# Reading a nanobody interface with HybF

Target, the bacterial hydrogenase maturation factor HybF: MHELSLCQSAVEIIQRQAEQHDVKRVTAVWLEIGALSCVEESAVRFSFEIVCHGTVAQGCDLHIVYKPAQAWCWDCSQVVEIHQHDAQCPLCHGERLRVDTGDSLIVKSIEVE

Starting nanobody (VHH): QVQLVEYGGGSVQAGGYLRLSCVASGSISRLNYIGWYRQAPGKERELVASISSGGSTAYADSVKGRFTISRDNAKNTVYLQMNSLKPEDTAVYYCAAVLYTILPIRYWGQGTQVTVSS

Here is the predicted structure of the unmutated complex.
């Protein structure tokens, strides 16, 4: 499953950072998901919980934030933010957009006790 | 690991004052923000005040003019001076700090109870 593989990579990053900073327990994790990604939030939450078993992040609170994609609007000649694939320029409502960012799921931050 | 311990909680009457201390231990050489949060019964935890490594401060609207945050880097301590206390200030107060690395890490203290009676 795509979400499972992404969550495995995220937890590996968390584990390396926890080891580097002598963190014994991660109480919350903030994930940033690209607004244009094809991942399903419920699948991410499910996969993340599974992958966290036996790690410093087991039982942590999972917070997901969406990162808007950036696009060049040919009509406005500027970079604008878009949130979905049905994008119109939020300034002029034009449809001539070049999307400059790809999909991503990254660990934004963690909380520890 | 950075650990945060809060001191100075207690009970006071409305109009009174308290000073909270948050003492940090461990390695905090790159600690970017330290702040105070509070959580009243039945409510979500909210930011009260924060101070950056450069000394910039921010306050919740409900405490502006009454609370002052300050930082003593030599002692790894952040203070919250709480004046003109009101019953609605009653809450558990938590110290929190952010260590900026490649992956930001937020540390939480255990909390200290502040009770303001009318």

The site on HybF combines a helix face (I13, Q17, H21), a strand (V107 to V112) and loop residues (D22, K24, E113). The nanobody's CDR3 loop runs along that strand: P104, R106 and framework residue W108 pair with it through backbone hydrogen bonds, while L103 and I105 touch both strand and helix.

Numbering is sequential along each chain, without an antibody scheme. Below, residues belong to the nanobody unless marked as the target's. Structures and changes in binding alike are computed, not measured in the lab. Each design is built on and compared with the baseline, the best design so far.

## CDR3 along the target strand

Q: In which direction does L31F+L103F+Y107V shift affinity?

A: Upward; predicted affinity rises, and this design becomes the baseline. F103 keeps leucine's contacts with target Q17, V107, S109 and I110 and also reaches target I14. The nanobody's V107 rests on target V112 as tyrosine did, and position 31 in CDR1 makes no lasting contact either way. Nearby, I102 now meets target Q17 and P104 meets target S109. Fuller packing may explain the gain, but no single replacement can be credited.

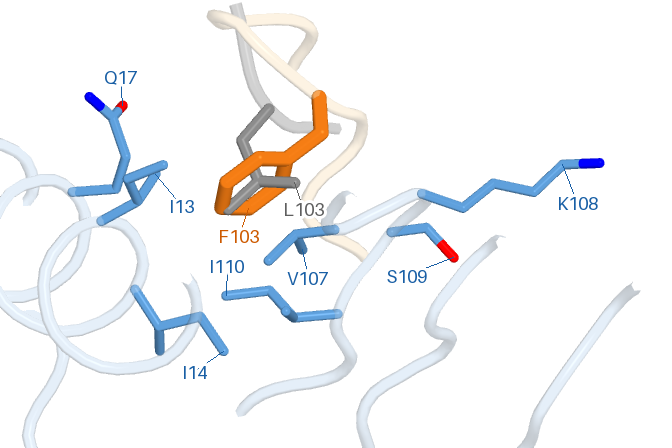
L103F beside target I14, Q17, V107 and I110, with the old side chain gray, the new one orange and target residues blue. In every panel, a dashed line is a polar contact in that particular model; the text goes by what most predictions agree on, which may be fewer bonds.

Q: Is the T101L+F103D+R106D design a stronger binder?

A: No, it is predicted to be much weaker, with no reliable placement on HybF. Leucine cannot make T101's hydrogen bond to target Q17, D103 brings charge toward nonpolar target I14, V107 and I110, and D106 would sit near acidic target E111. Any of these could contribute.

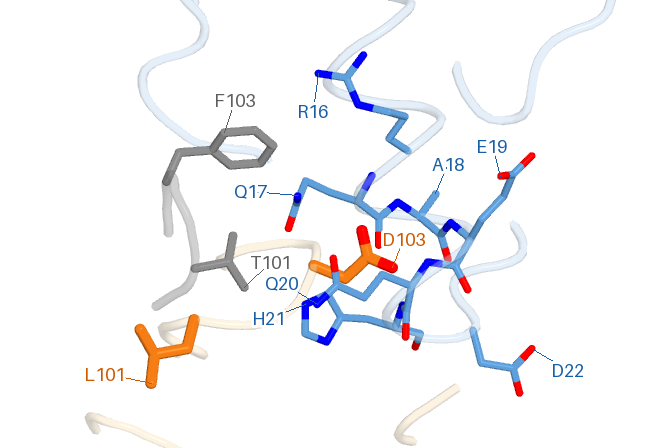
F103D and T101L laid onto the baseline's pose, near target Q17, Q20 and H21.

Q: How does T101R+F103L+I105M change affinity?

A: It probably lowers it sharply. R101 loses threonine's hold on target Q17 and H21. L103 gives up target I14 but adds a backbone hydrogen bond to target Q17, while M105 keeps isoleucine's partners. Q1, L99 and I102 lose contacts with target D22, H21 and Q17, respectively. A looser grip around the helix seems to outweigh a new salt bridge from R106 to target E111.

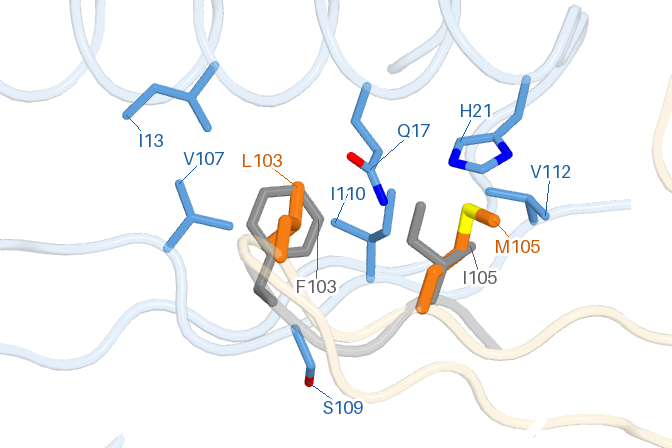
F103L and I105M among target Q17, H21, I110 and V112.

Q: Would I102L+V107K make a stronger or a weaker candidate?

A: Neither; it is predicted to be about equivalent, so the baseline stays. L102 touches target Q17 as isoleucine does. K107 still lies against target V112 and also reaches target E113, hydrogen bonding to its backbone. Lysine's long carbon chain may stand in for valine, but the added contacts bring no evident benefit.

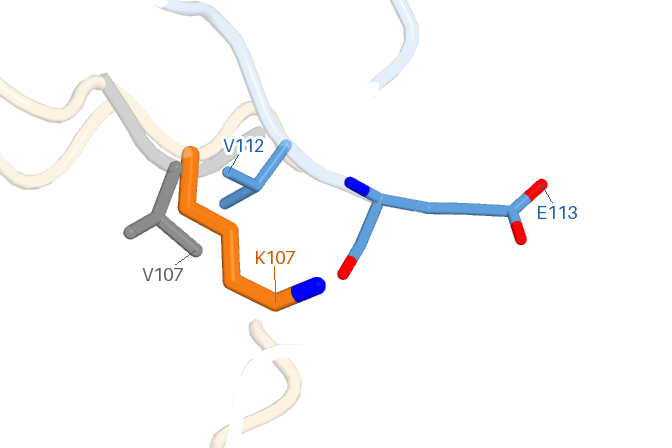
V107K next to target V112 and E113.

Q: What does F103Y+R106P do to affinity?

A: It lowers predicted affinity greatly, and no dependable complex emerges. R106 pairs through its backbone with target I110 and V112. Proline has no amide hydrogen to donate, so it plausibly breaks that pairing. Tyrosine also adds a hydroxyl to a largely nonpolar patch.

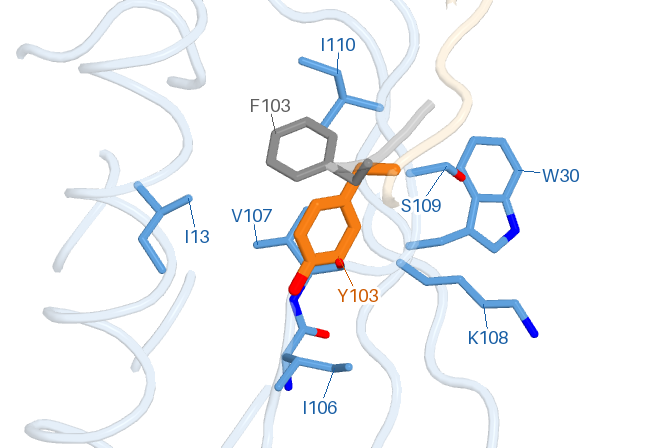
F103Y laid onto the baseline's pose, near target I13, W30, V107 and I110.

Q: Does P104L+R106K leave the target bound more firmly than the baseline does?

A: No, about as firmly in the prediction, and neither replacement is kept. L104 retains proline's contacts with target S109 and I110 and gains a backbone hydrogen bond to target K108. K106 preserves the pairing with target I110 and V112, which suggests that arginine itself is dispensable.

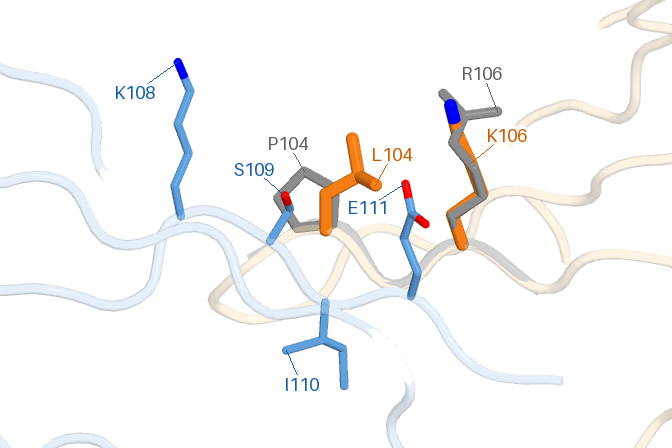
P104L and R106K along target K108 to E111.

## Side chains between helix and strand

Q: Which way does L99Y+I105G move affinity?

A: Downward; predicted affinity drops steeply, and the binding mode becomes uncertain. I105 bridges target H21 on the helix and target I110 and V112 on the strand. Glycine removes that bridge and may loosen the loop, while tyrosine may fit target H21 less well than L99.

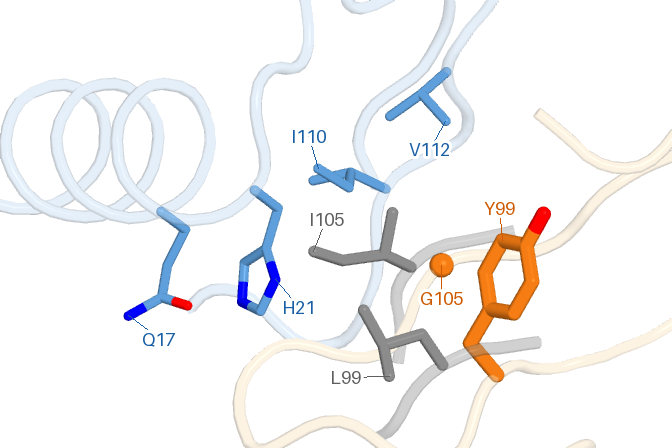
I105G and L99Y with target Q17, H21, I110 and V112.

Q: Does F103W+I105F give a stronger binder?

A: No, a far weaker one is expected, and it finds no convincing position. F103 and I105 both touch target I110, so enlarging them together may crowd the space between helix and strand.

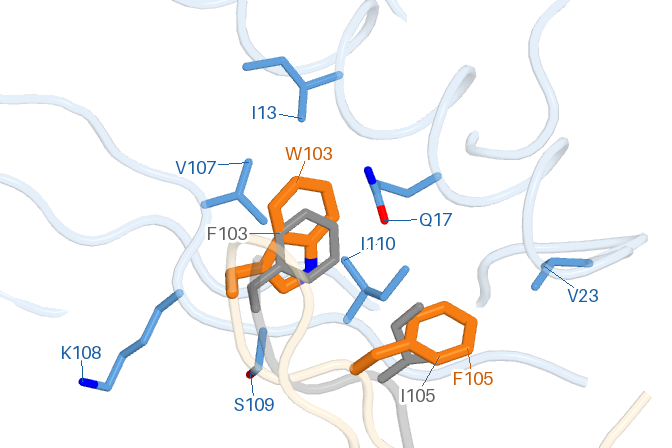
F103W and I105F near target I13, Q17, V23 and I110.

Q: How does I102F+I105V affect affinity?

A: It probably lowers it greatly, and the modelled complex is unreliable. Valine is only one carbon smaller than isoleucine, yet it may leave a gap against target H21, I110 and V112. Alternatively, a rigid ring may fit poorly where I102 meets target Q17.

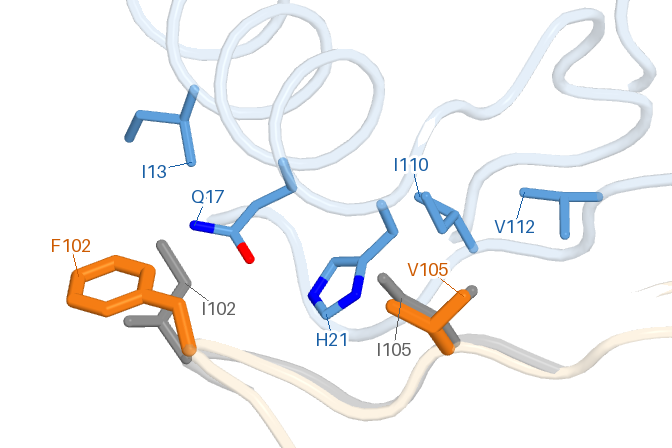
I105V and I102F beside target Q17, H21, I110 and V112.

Q: Would P104Y+I105A be a stronger or a weaker candidate?

A: Much weaker, the prediction suggests, with no settled arrangement on HybF. Alanine seems too short to span target H21, I110 and V112. Position 104, beside target S109, accepts leucine in an earlier design, so suspicion leans toward I105A, though tyrosine's bulk may matter too.

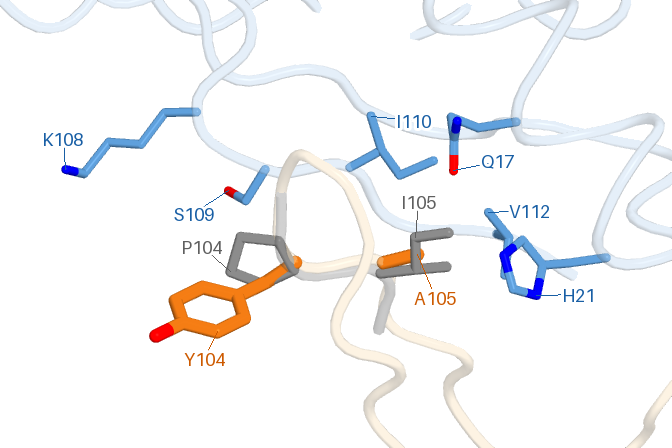
P104Y and I105A with target H21, S109, I110 and V112.

Q: What happens to affinity with T101S+F103H+P104V?

A: Computed affinity falls a long way, and the new contacts cannot be read reliably. Serine keeps a hydroxyl for target Q17 but lacks the methyl that may help T101 rest on target H21. Histidine is more polar than the phenylalanine facing target I14 and I110, and valine changes the backbone preferences at 104. Their effects cannot be separated.

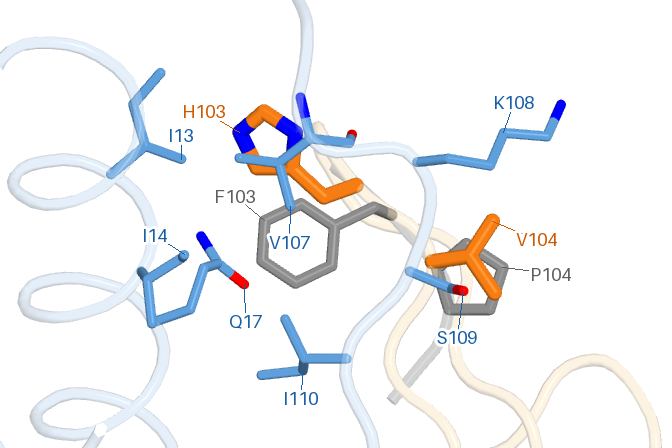
F103H and P104V near target I14, Q17, S109 and I110.

Q: Is the target held more firmly with L99F+I105Y?

A: No, far less firmly by prediction, and no clear docking results. L99 and I105 both lean on target H21, and aromatic rings at both positions may compete for room around it.

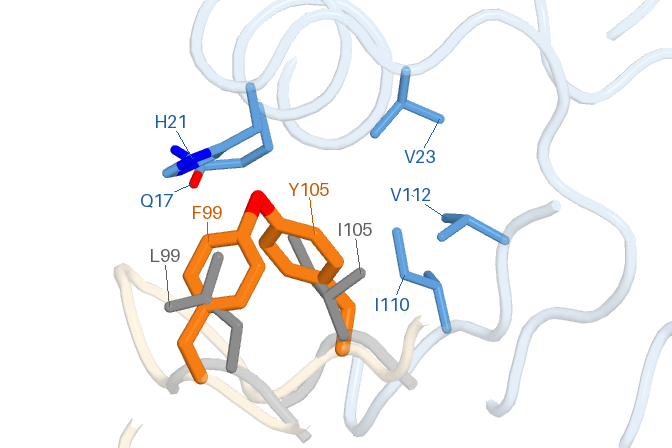
I105Y and L99F around target H21, V23, I110 and V112.

## The CDR3 backbone and CDR1

Q: In which direction does F103L+P104A shift affinity?

A: Upward; predicted affinity rises, making this the baseline. L103 keeps target Q17, V107 and I110 but lets go of target I14 and S109. A104 retains proline's contacts and adds a backbone hydrogen bond to target K108, presumably through the amide hydrogen that proline lacks. Longer strand pairing may help, but L104 makes the same bond in P104L+R106K without a gain, so alanine's small size or the accompanying leucine may also count.

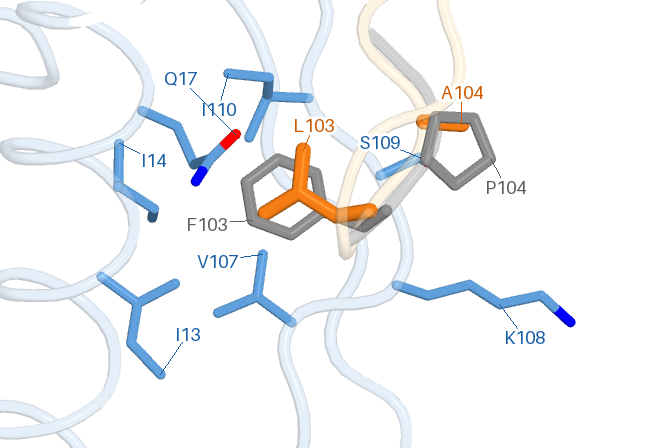
F103L and P104A beside target I14, Q17, K108 and I110.

Q: Is the N32D+Y33E design a stronger binder?

A: Yes, it is predicted to be stronger, and it becomes the baseline. Neither CDR1 position touches HybF consistently, before or after. Both become acidic, but the contacts do not explain the improvement.

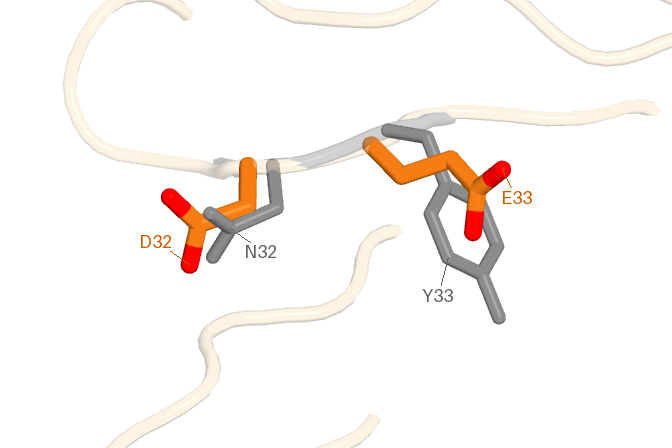
N32D and Y33E, with no target residue close enough to be drawn.

## CDR3 around target H21 and V112

Q: How does I105F+R106L change affinity?

A: It probably lowers it. F105 keeps isoleucine's partners and adds target Q17 and V23. L106 preserves the backbone pairing and lies against target W30, S109, I110 and E111. However, T101 loses its packing against target H21. The larger ring may disturb the fit at the helix; touching more residues need not mean fitting better.

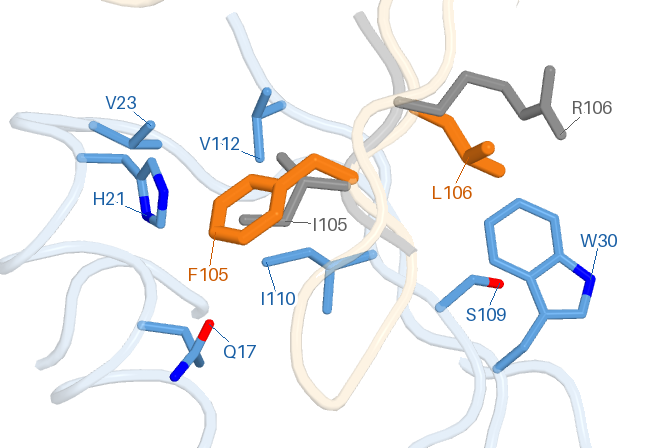
I105F and R106L among target H21, V23, W30 and I110.

Q: Would L99V+A104L make a stronger or a weaker candidate?

A: Weaker, it seems from the prediction. The shorter V99 only grazes target H21, whereas L104 keeps alanine's contacts with target K108, S109 and I110. Reduced packing at the helix is the visible explanation, although added bulk at 104 could contribute.

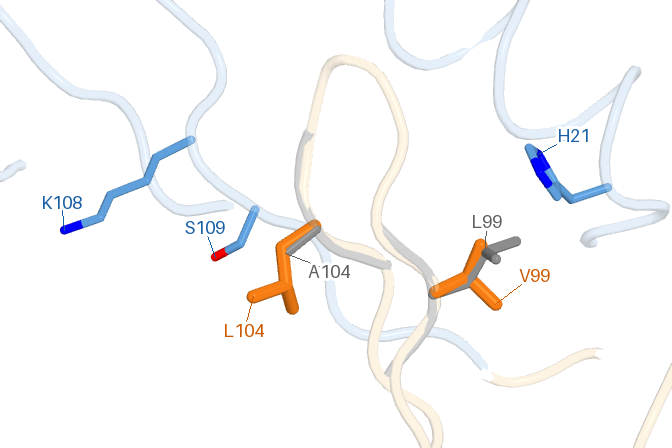
A104L and L99V with target H21, K108 and S109.

Q: What does R106Q+V107D do to affinity?

A: It cuts predicted affinity severely, leaving no trustworthy complex. Glutamine could in principle keep R106's backbone bonds, but aspartate puts a short, charged side chain where valine covers target V112. The pair also makes this stretch more negative near target E111 and E113, which may repel it.

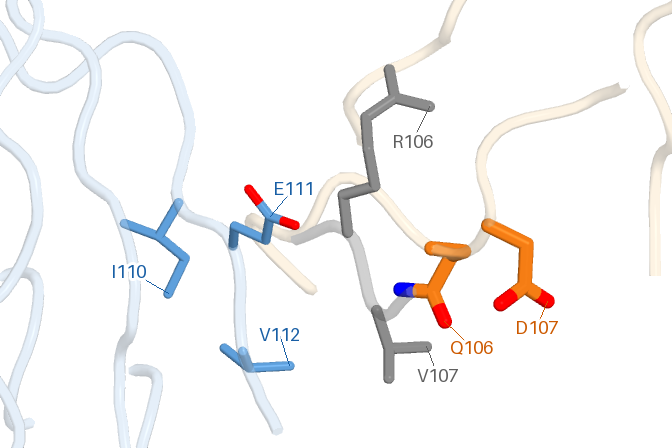
R106Q and V107D along target I110, E111 and V112.

Q: Does I102L+L103V+I105R leave the target bound more firmly?

A: No, much less firmly in the prediction, and its placement is unresolved. I102L appears tolerated earlier, so the other replacements are likelier causes. Valine may fall short of L103's partners, target Q17, V107 and I110, and arginine brings charge against nonpolar target I110 and V112.

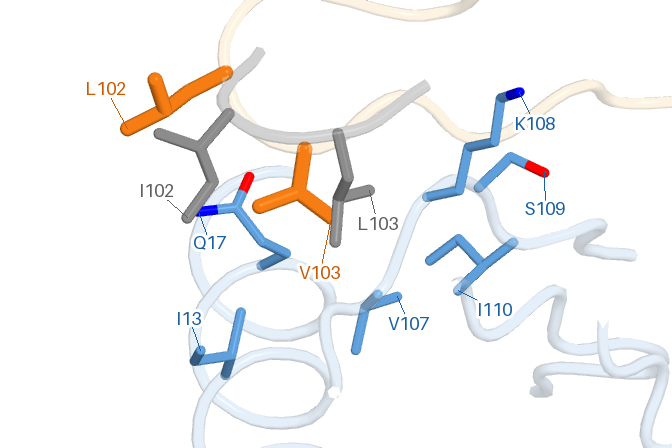
I102L and L103V laid onto the baseline's pose, near target Q17, V107 and I110.

Q: Which way does L99I+T101R+I105V move affinity?

A: Downward; a large drop is predicted, with no well-defined binding mode. All three original residues touch target H21, and T101 also hydrogen bonds to target Q17. Reshaping them together probably undoes the fit against the helix.

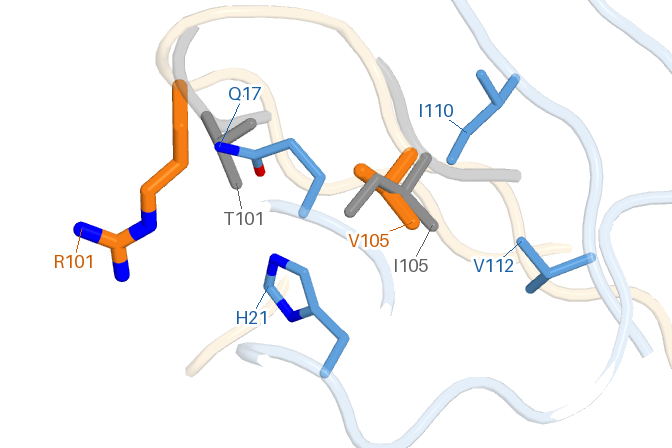
I105V and T101R near target Q17, H21, I110 and V112.

## The whole interface

The best design carries L31F+N32D+Y33E+P104A+Y107V, with position 103 back at leucine. It is predicted to bind far better than the starting nanobody, and its interface is modelled with confidence.

Final sequence: QVQLVEYGGGSVQAGGYLRLSCVASGSISRFDEIGWYRQAPGKERELVASISSGGSTAYADSVKGRFTISRDNAKNTVYLQMNSLKPEDTAVYYCAAVLYTILAIRVWGQGTQVTVSS

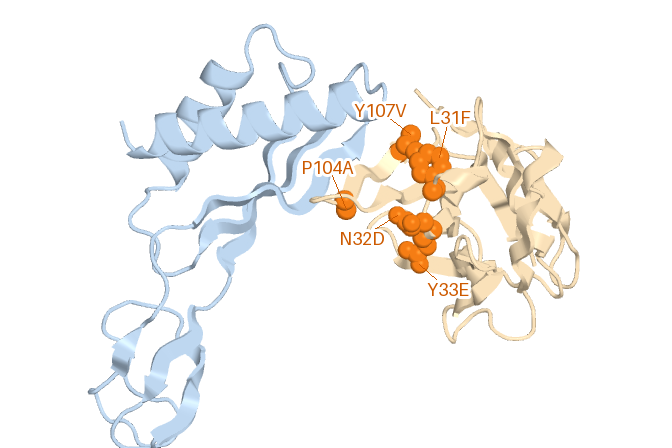
The final complex, with HybF pale blue, the nanobody pale orange and side chains that differ from the start as orange spheres.

The predictions favor a CDR3 that pairs with the target strand while covering the neighboring helix. Positions 104 and 106 supply backbone hydrogen bonds to target K108, I110 and V112. Alanine at 104 and arginine at 106 serve best, and lysine appears acceptable at 106. Framework residues flank the loop, with Q1 at target D22, K24 and E113, and W108 at target E111.

For packing, they favor medium-sized nonpolar side chains: leucine at 99, isoleucine or leucine at 102, leucine or phenylalanine at 103, isoleucine at 105 and valine at 107, where lysine also seems tolerated. Threonine at 101 offers both a hydrogen bond to target Q17 and packing against target H21. The acidic pair at 32 and 33 is favored for reasons the contacts do not reveal.

Every design that replaces L99, T101 or I105 fares worse, although none of those replacements is tested alone. With the same caution, the predictions argue against proline at 106, aspartate at 103, 106 or 107, and shrinking, enlarging or charging the side chain at 105 that joins the target's helix to its strand.